# Antibody Fv variants against a HicA family toxin

The target was an addiction module toxin of the HicA family, from the Patescibacteria group.

Target sequence: MPTSTPKKLLKFLEKREFYISRQSESHMILHHKTDRTKRITLPMHNKDLKPKTLNSILKQAGLSRKEFFKQK

Starting Fv, numbered sequentially along each chain: VH: EVQLVESGGGLVQPGGSLRLSCAASGFTFSLRSMNWVRQAPGKGLEWVSWIFVSFDTTYYADSVKGRFTISRDNAKNSLSLQMNSLRDEDTAVYYCARFSPQGTPLYMDVWGQGTTVTVSS VL: DIQMTQSPSSVSASVGDRVTITCRASQGDSEYFAWYQQKPGKAPKFLIYAATNLASGVPSRFSGSGSGTDFTLTISSLQPEDFATYYCLQKYYNTFTFGGGTKVEIK

This is the structural model for those sequences.
């Protein structure tokens, strides 16, 4: 099952109205500009995410796998 | 003791280039996002750029996009600002500033003393 | 475009006076709102974060209030060391905008 990196996912999320709100040593917190229910925790390492983790993040963002991988 | 020390300022002609450096000590540099902020003579503060802790992710004020490049070297504990196509309005004291620690929203909690850039014919 | 309107641009006051400084952000969020103090010839100093919380070491005579688009910094009893210029700062998504500054002068 295809996956991706946190760096690519960050770029995608920023195009979908998310921005960096906070950081910690191991992860960053993204918020959506207008929907306060959308809060994303994204790892700071740039290794491939486990497919389950990628799916969970996209679900929390209200975005689809098809939309993400179409962007490359 | 936490310290940020800027260097590389000077006199340069319009259209010229200059590279600023900021040496960091007293904290784990690689875990903190970093900023450049400037202040023109007799004027207020203007945010210029910040660089995230990871991914070479960078952000710029509209006034400097395409001309300035922020970068960091975690091995040397240094932050840099490459300034190209300089204009008279870029004349300012340039401050390096560190973002607040983990678990907080991003605020500029520690500042250097600044380095002066003068762009003049 | 985000704009920060800070007022007054200057204020002249006596030791012991209550001083109030305001910022209006065209768009913003109190969680990403901060105040900074700058004395002549010095770098800015972190004063207040998230609109209301004092940074470490800041005297209790300083306080911040406000939410949404309107924010206030208050010095309850002005001291000689409070002679400075004060700036508000708003993070808007991934960018930052400072207010124009308020110079506090001691009579």
């Amino acid at each position: 099952m295809p996956t991706s990196t946190p760096k690519k996912l960050l770029k995608f999320l920023e195009k979908r109205e998310f921005y960096i709100s906070r950081q910690s040593e191991s992860h960053m917190i993204l918020h959506h500009k207008t929907d306060r229910t959308k809060r994303i925790t994204l790892p700071m390492h740039n290794k491939d995410l486990k497919p389950k983790t990628l799916n969970s993040i996209l679900k929390q963002a209200g975005l689809s796998r098809k939309e993400f991988f179409k962007q490359k | 003791e936490v310290q940020l020390v800027e260097s590389g300022g000077g006199l340069v002609q319009p259209g010229g280039s200059l590279r600023l450096s900021c040496a960091a000590s007293g904290f784990t540099f690689s875990l903190r996002s970093m900023n450049w902020v400037r202040q023109a003579p007799g004027k207020g503060l203007e945010w210029v750029s910040w660089i995230f802790v990871s991914f070479d992710t960078t952000y710029y004020a509209d006034s400097v996009k395409g001309r300035f490049t922020i970068s960091r070297d975690n091995a040397k504990n240094s932050l840099s600002l490459q300034m190209n196509s300089l204009r008279d309005e870029d004349t300012a004291v340039y401050y390096c500033a560190r973002f607040s620690p983990q678990g907080t929203p991003l605020y500029m909690d520690v500042w250097g003393q600044g380095t002066t850039v003068t762009v003049s014919s | 475009d985000i704009q920060m309107t800070q007022s007054p641009s200057s204020v002249s006051a006596s030791v012991g006076d209550r001083v109030t400084i305001t910022c209006r952000a065209s768009q913003g969020d109190s969680e990403y709102f901060a105040w900074y103090q700058q004395k002549p010839g010095k770098a800015p100093k972190f004063l207040i974060y998230a609109a209301t919380n004092l940074a470490s070491g800041v005297p209790s005579r300083f306080s911040g209030s406000g939410s949404g688009t309107d924010f206030t910094l208050t010095i309850s009893s002005l001291q000689p060391e409070d002679f400075a210029t004060y700036y508000c700062l708003q993070k808007y998504y991934n960018t930052f905008t400072f207010g124009g500054g308020t110079k506090v002068e001691i009579k």

All structures and binding outcomes described here were predicted by computer, and none was measured.

## Step 1: light Tyr93→Arg

Light Tyr93, in CDR-L3, lay against target Tyr19 and Lys33. With arginine there, the design was predicted to bind worse than the start, which remained the incumbent. Arginine formed a salt bridge with target Glu17 but left Tyr19, and light Tyr92 gained contact with target Lys33. Placing a positive charge beside that lysine probably outweighed the gains.

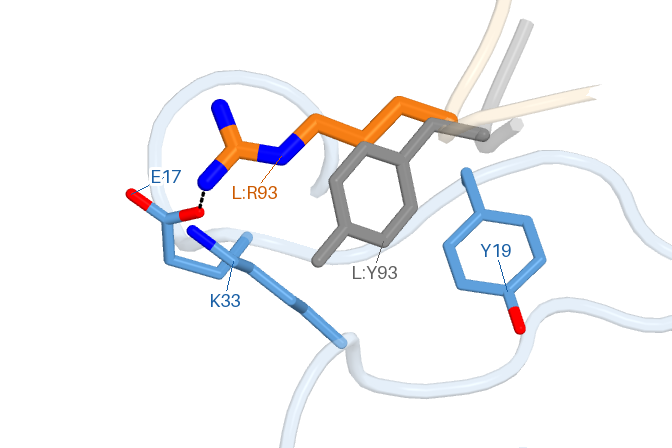
Light Tyr93→Arg with target Glu17, Tyr19 and Lys33, showing the old side chain in gray, the new in orange and target residues in blue. Here and below, any dashes link polar atoms that lie close in one sampled model; some don't hold up in repeat predictions, and the text doesn't count them.

## Step 2: heavy Ser54→Glu

Heavy Ser54, in CDR-H2, only grazed target Met44. The glutamate variant scored about level with the incumbent and was not kept. Glutamate was just as peripheral, and the loss of a backbone hydrogen bond from heavy Phe55 to target Lys7 carried no evident cost.

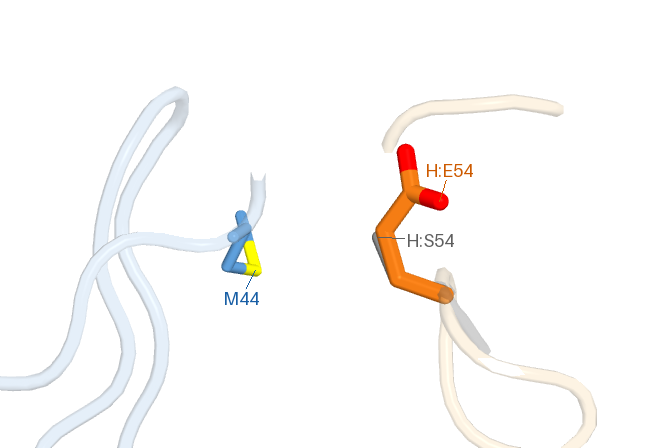
Heavy Ser54→Glu with target Met44.

## Step 3: heavy Phe52→Glu

Heavy Phe52, also in CDR-H2, nestled among target Ile20, Gln23, Met28 and Met44. The calculation disfavored glutamate. No reliable bound structure emerged, but a carboxylate would plausibly be costly to bury against this largely nonpolar patch.

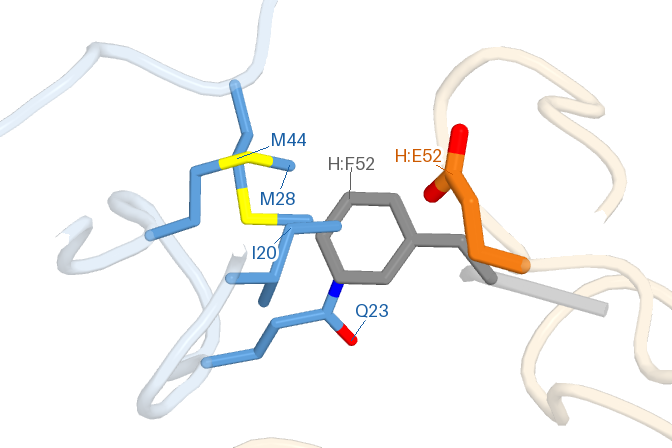
Heavy Phe52→Glu with target Ile20, Gln23, Met28 and Met44.

## Step 4: heavy Phe55→Trp

In the same loop, heavy Phe55 touched Pro6, Lys7 and Leu10 on a target helix, along with Met28, Met44, His45 and Asn46. Its backbone also hydrogen-bonded to Lys7. The tryptophan variant was expected to be a weaker binder. It lost that bond and the His45 contact, while heavy Phe52 and Val53 parted from target Gln23. The larger ring may have fitted only by displacing the loop.

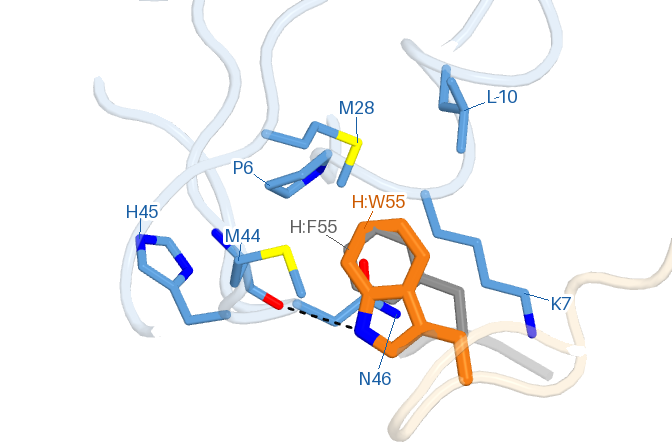
Heavy Phe55→Trp with target Pro6, Lys7, Leu10, Met28, Met44, His45 and Asn46.

## Step 5: heavy Tyr59→Arg

Heavy Tyr59, in CDR-H2, hydrogen-bonded to target Glu14 and rested against Glu14 and Ile20. Arginine scored below the incumbent. It made a salt bridge with Glu14 but gave up the ring's packing, and light Asn94 lost its hydrogen bond to the backbone of target Ile20. Charge pairing apparently could not replace a side chain that both bonded and packed.

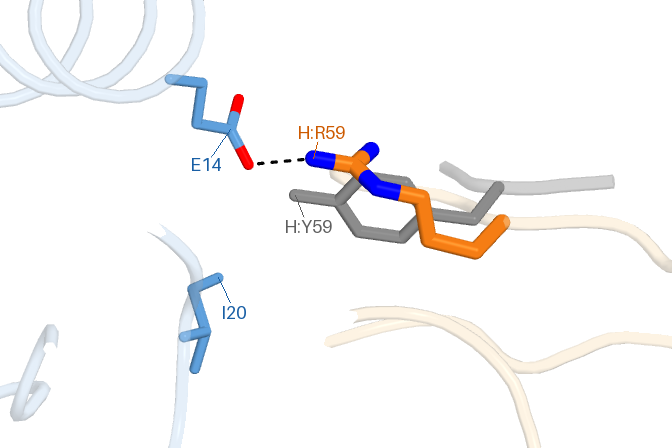
Heavy Tyr59→Arg with target Glu14 and Ile20.

## Step 6: heavy Phe52→Gln

This mutation put a neutral amide where heavy Phe52 had met target Ile20, Gln23, Met28 and Met44. The design was predicted to bind more weakly. Glutamine reached only Ile20, and heavy Val53 lost contact with target Gln23. Even without a charge, a polar group seemed ill suited to this patch.

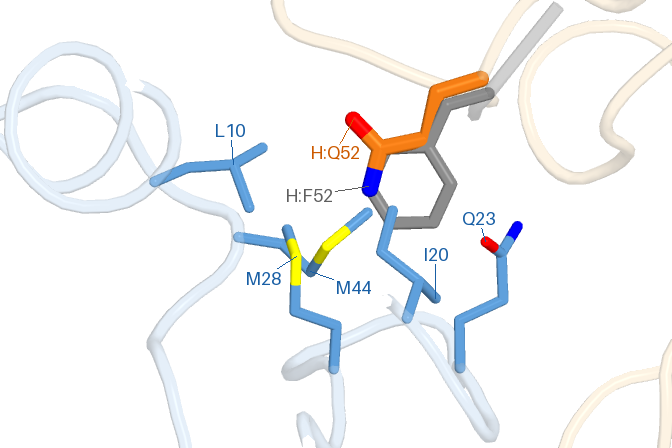
Heavy Phe52→Gln with target Leu10, Ile20, Gln23, Met28 and Met44.

## Step 7: heavy Phe52→Arg

A long, positive side chain next replaced the same ring among target Ile20, Gln23, Met28 and Met44. It scored below the incumbent, still the starting design. The complex could not be modelled with confidence. With acidic, neutral polar and basic replacements all disfavored, the likely requirement was hydrophobicity.

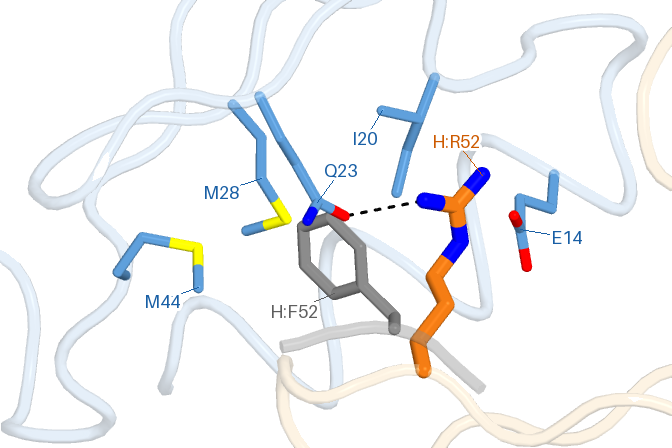
Heavy Phe52→Arg with target Glu14, Ile20, Gln23, Met28 and Met44.

## Step 8: heavy Gly103→Asp

Heavy Gly103, in CDR-H3, shared a backbone-to-backbone hydrogen bond with target Gln23. The aspartate variant was predicted to bind more tightly and became the incumbent. The backbone bond persisted, while the salt bridge between light Glu31 and target Arg22 disappeared. These contacts did not explain the gain.

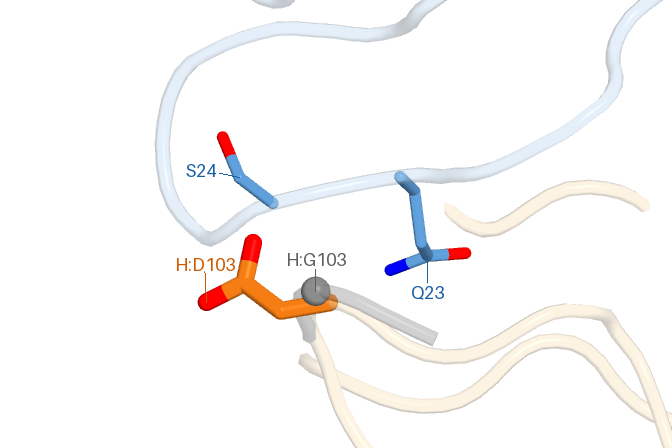
Heavy Gly103→Asp with target Gln23 and Ser24.

## Step 9: heavy Val53→Asp, heavy Asp103→Glu and light Lys91→Arg

Heavy Val53, in CDR-H2, touched target Gln23 and Met44. Heavy Asp103 held the backbone bond to Gln23, and light Lys91, in CDR-L3, hydrogen-bonded to the backbone of target Ile20. With all three replaced, the design was predicted to bind far worse and was set aside. No dependable structure was obtained, and the penalty could not be assigned to any one mutation.

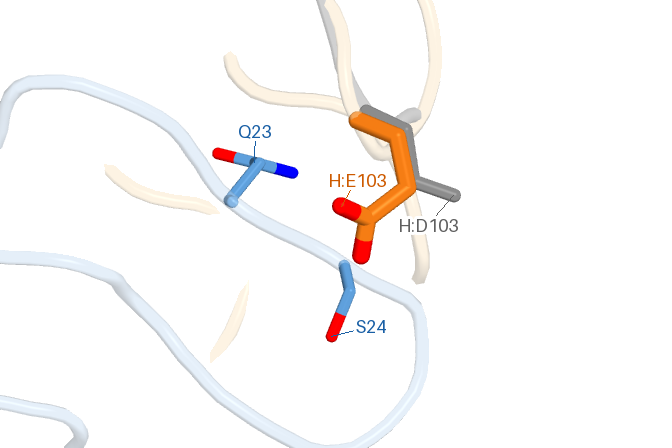
Heavy Asp103→Glu with target Gln23 and Ser24.

## Step 10: heavy Tyr59→Arg alongside Asp103

In the new incumbent, heavy Tyr59 still bonded to target Glu14 and lay against Glu14 and Ile20. Arginine was again disfavored by the calculation. Its salt bridge with Glu14 came with gains elsewhere, including renewed pairing of light Glu31 with target Arg22, although heavy Ser33 lost its hydrogen bond to target Gln23. Loss of the ring's packing was common to both backgrounds and was the likeliest cause.

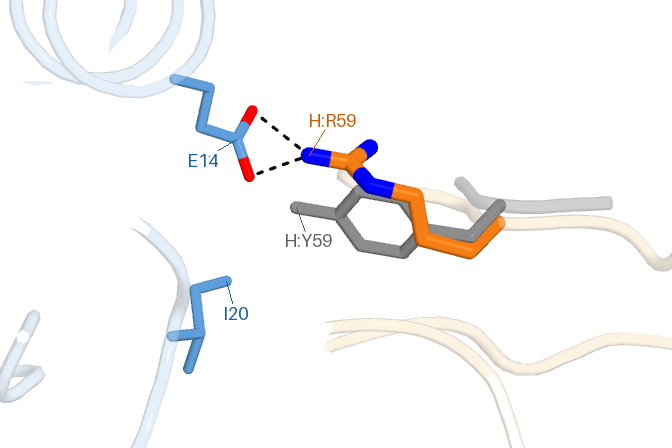
Heavy Tyr59→Arg with target Glu14 and Ile20.

## Step 11: heavy Val53→Ser

Here a small hydroxyl-bearing side chain replaced the valine that leaned on target Gln23 and Met44. The variant was expected to be a far stronger binder and became the incumbent.

Serine itself only brushed Met44, but its neighbors gained. Heavy Phe52 reached target Leu10, heavy Ser54 hydrogen-bonded to the backbone of target Met44, and heavy Asp56 formed a salt bridge with target Lys7. Contacts from heavy Leu31 and Phe52 to target Gln23 lapsed, as did that from heavy Phe55 to target Pro6. Removing the branched side chain may have let CDR-H2 settle more favorably.

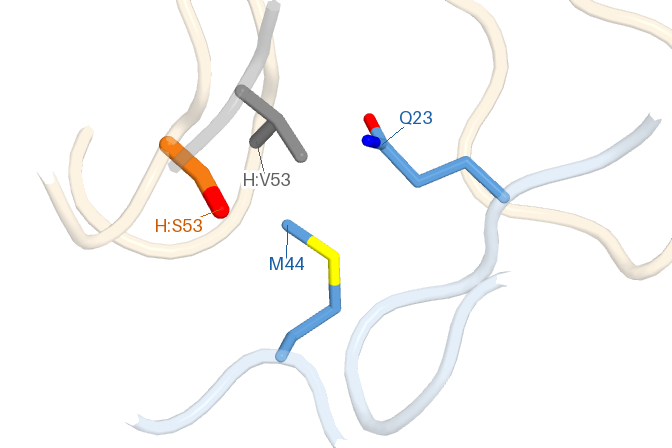
Heavy Val53→Ser with target Gln23 and Met44.

## Step 12: heavy Phe55→Leu

Heavy Phe55 now sat against target Lys7, Met44, His45 and Asn46. Leucine scored far below the incumbent. It retained only His45 and Asn46. Taken with the tryptophan result, this suggested a site closely matched to the size and shape of a phenyl ring.

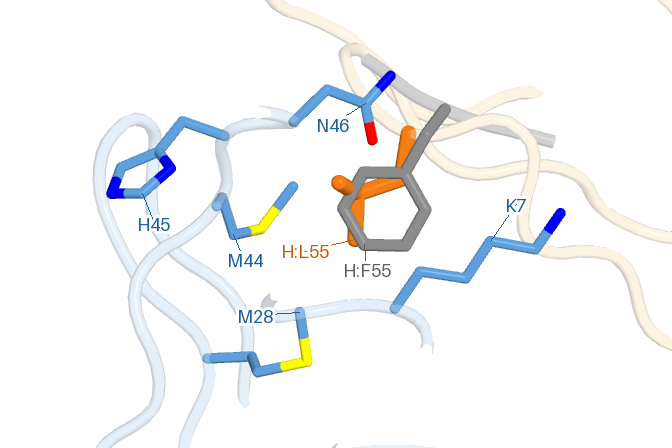
Heavy Phe55→Leu with target Lys7, Met28, Met44, His45 and Asn46.

## Step 13: heavy Phe52→Leu, Pro101→Leu and Gln102→Gly

Heavy Phe52 contacted target Leu10, Ile20, Met28 and Met44. In CDR-H3, heavy Pro101 had no persistent target contact, and heavy Gln102 skimmed target Gln23 and Ser24. The triple mutant was predicted to bind better and was carried forward.

Heavy Leu52 kept nonpolar contact with target Ile20 and Met44, and heavy Leu101 settled against target Gln23 and Ser24. Gln23 also gained hydrogen bonds with heavy Ser53 and the backbones of heavy Gly102 and Leu31, while losing contact with heavy Leu106. The salt bridge from heavy Asp56 was lost too. Closer engagement of Gln23 may have supplied the advantage, but no mutation was tested alone.

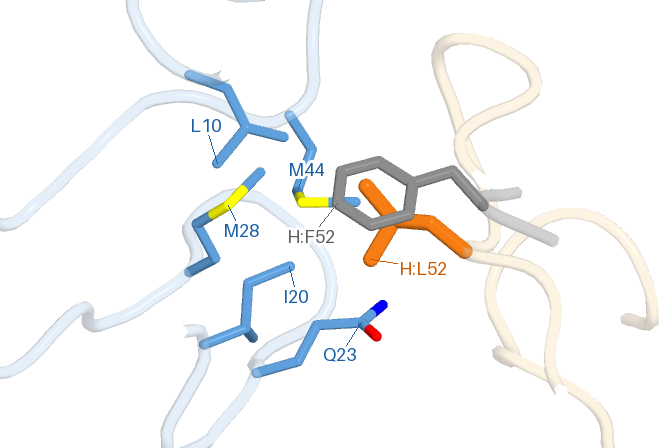
Heavy Phe52→Leu with target Leu10, Ile20, Gln23, Met28 and Met44.

## Step 14: heavy Thr104→Ser

Heavy Thr104, in CDR-H3, made only glancing contact with target Arg22. Predicted binding was essentially unchanged with serine, and the incumbent stayed. Serine's contact was equally faint, suggesting that the threonine methyl group contributed little.

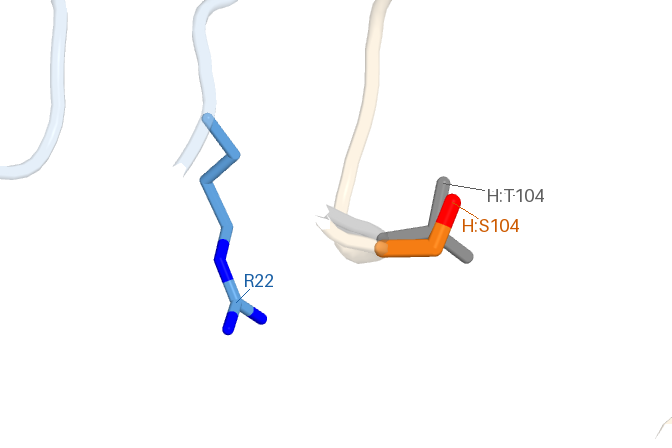
Heavy Thr104→Ser with target Arg22.

## Step 15: heavy Leu31→Thr, light Lys91→Arg and light Tyr93→Gly

Heavy Leu31, in CDR-H1, touched target Glu25 and bonded through its backbone to target Gln23. Light Lys91 bonded to the backbone of target Ile20, and light Tyr93 lay against target Tyr19 and Lys33. The combination scored about the same as the incumbent and was not adopted.

Threonine preserved the leucine's contacts. Light Arg91 added contact with target Tyr19 and a hydrogen bond to the backbone of target Ser21. Glycine surrendered most of the tyrosine's packing, although light Tyr92 picked up target Lys33. Gains and losses may have cancelled, or each may have been small.

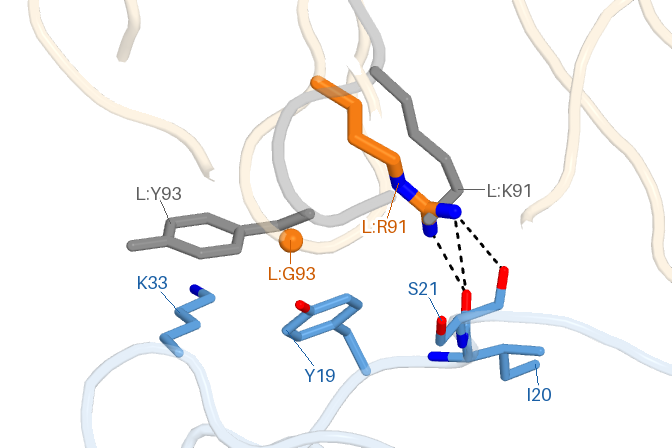
Light Lys91→Arg and Tyr93→Gly with target Tyr19, Ile20, Ser21 and Lys33.

## The resulting design

The best of the series was the variant from step 13: VH: EVQLVESGGGLVQPGGSLRLSCAASGFTFSLRSMNWVRQAPGKGLEWVSWILSSFDTTYYADSVKGRFTISRDNAKNSLSLQMNSLRDEDTAVYYCARFSLGDTPLYMDVWGQGTTVTVSS VL: DIQMTQSPSSVSASVGDRVTITCRASQGDSEYFAWYQQKPGKAPKFLIYAATNLASGVPSRFSGSGSGTDFTLTISSLQPEDFATYYCLQKYYNTFTFGGGTKVEIK

It carried heavy Phe52→Leu, Val53→Ser, Pro101→Leu, Gln102→Gly and Gly103→Asp, with the light chain unchanged. It was predicted to bind far more tightly than the start, and its interface was modelled with confidence.

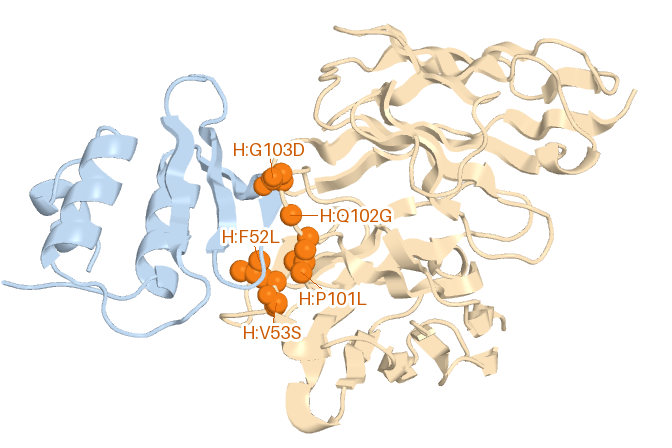
The whole final complex, with the target in pale blue, the binder in pale orange and side chains that differ from the start as orange spheres.

## What this target wants from a binder

The predictions favored a CDR-H2 that covered the nonpolar surface around target Ile20, Met28 and Met44. Heavy position 55 did best with phenylalanine, ahead of both tryptophan and leucine. Heavy 52 suited a hydrophobic residue, either phenylalanine or, with accompanying CDR-H3 mutations, leucine. Serine was strongly preferred to valine at heavy 53, and tyrosine to arginine at heavy 59, opposite target Glu14.

Along target residues 20 to 24, the favored designs relied heavily on hydrogen bonds involving backbone atoms. Aspartate was preferred to glycine at heavy 103 for unclear reasons, while heavy Leu101 and Gly102 were supported only as part of a combination. Heavy 54 and 104 were indifferent to the replacements tried.

The calculations argued against polar or charged residues at heavy 52, a positive charge at light 93 beside target Lys33, and the combination of heavy Asp53, heavy Glu103 and light Arg91. Wherever a tyrosine's packing was traded for an arginine salt bridge, they favored keeping the ring.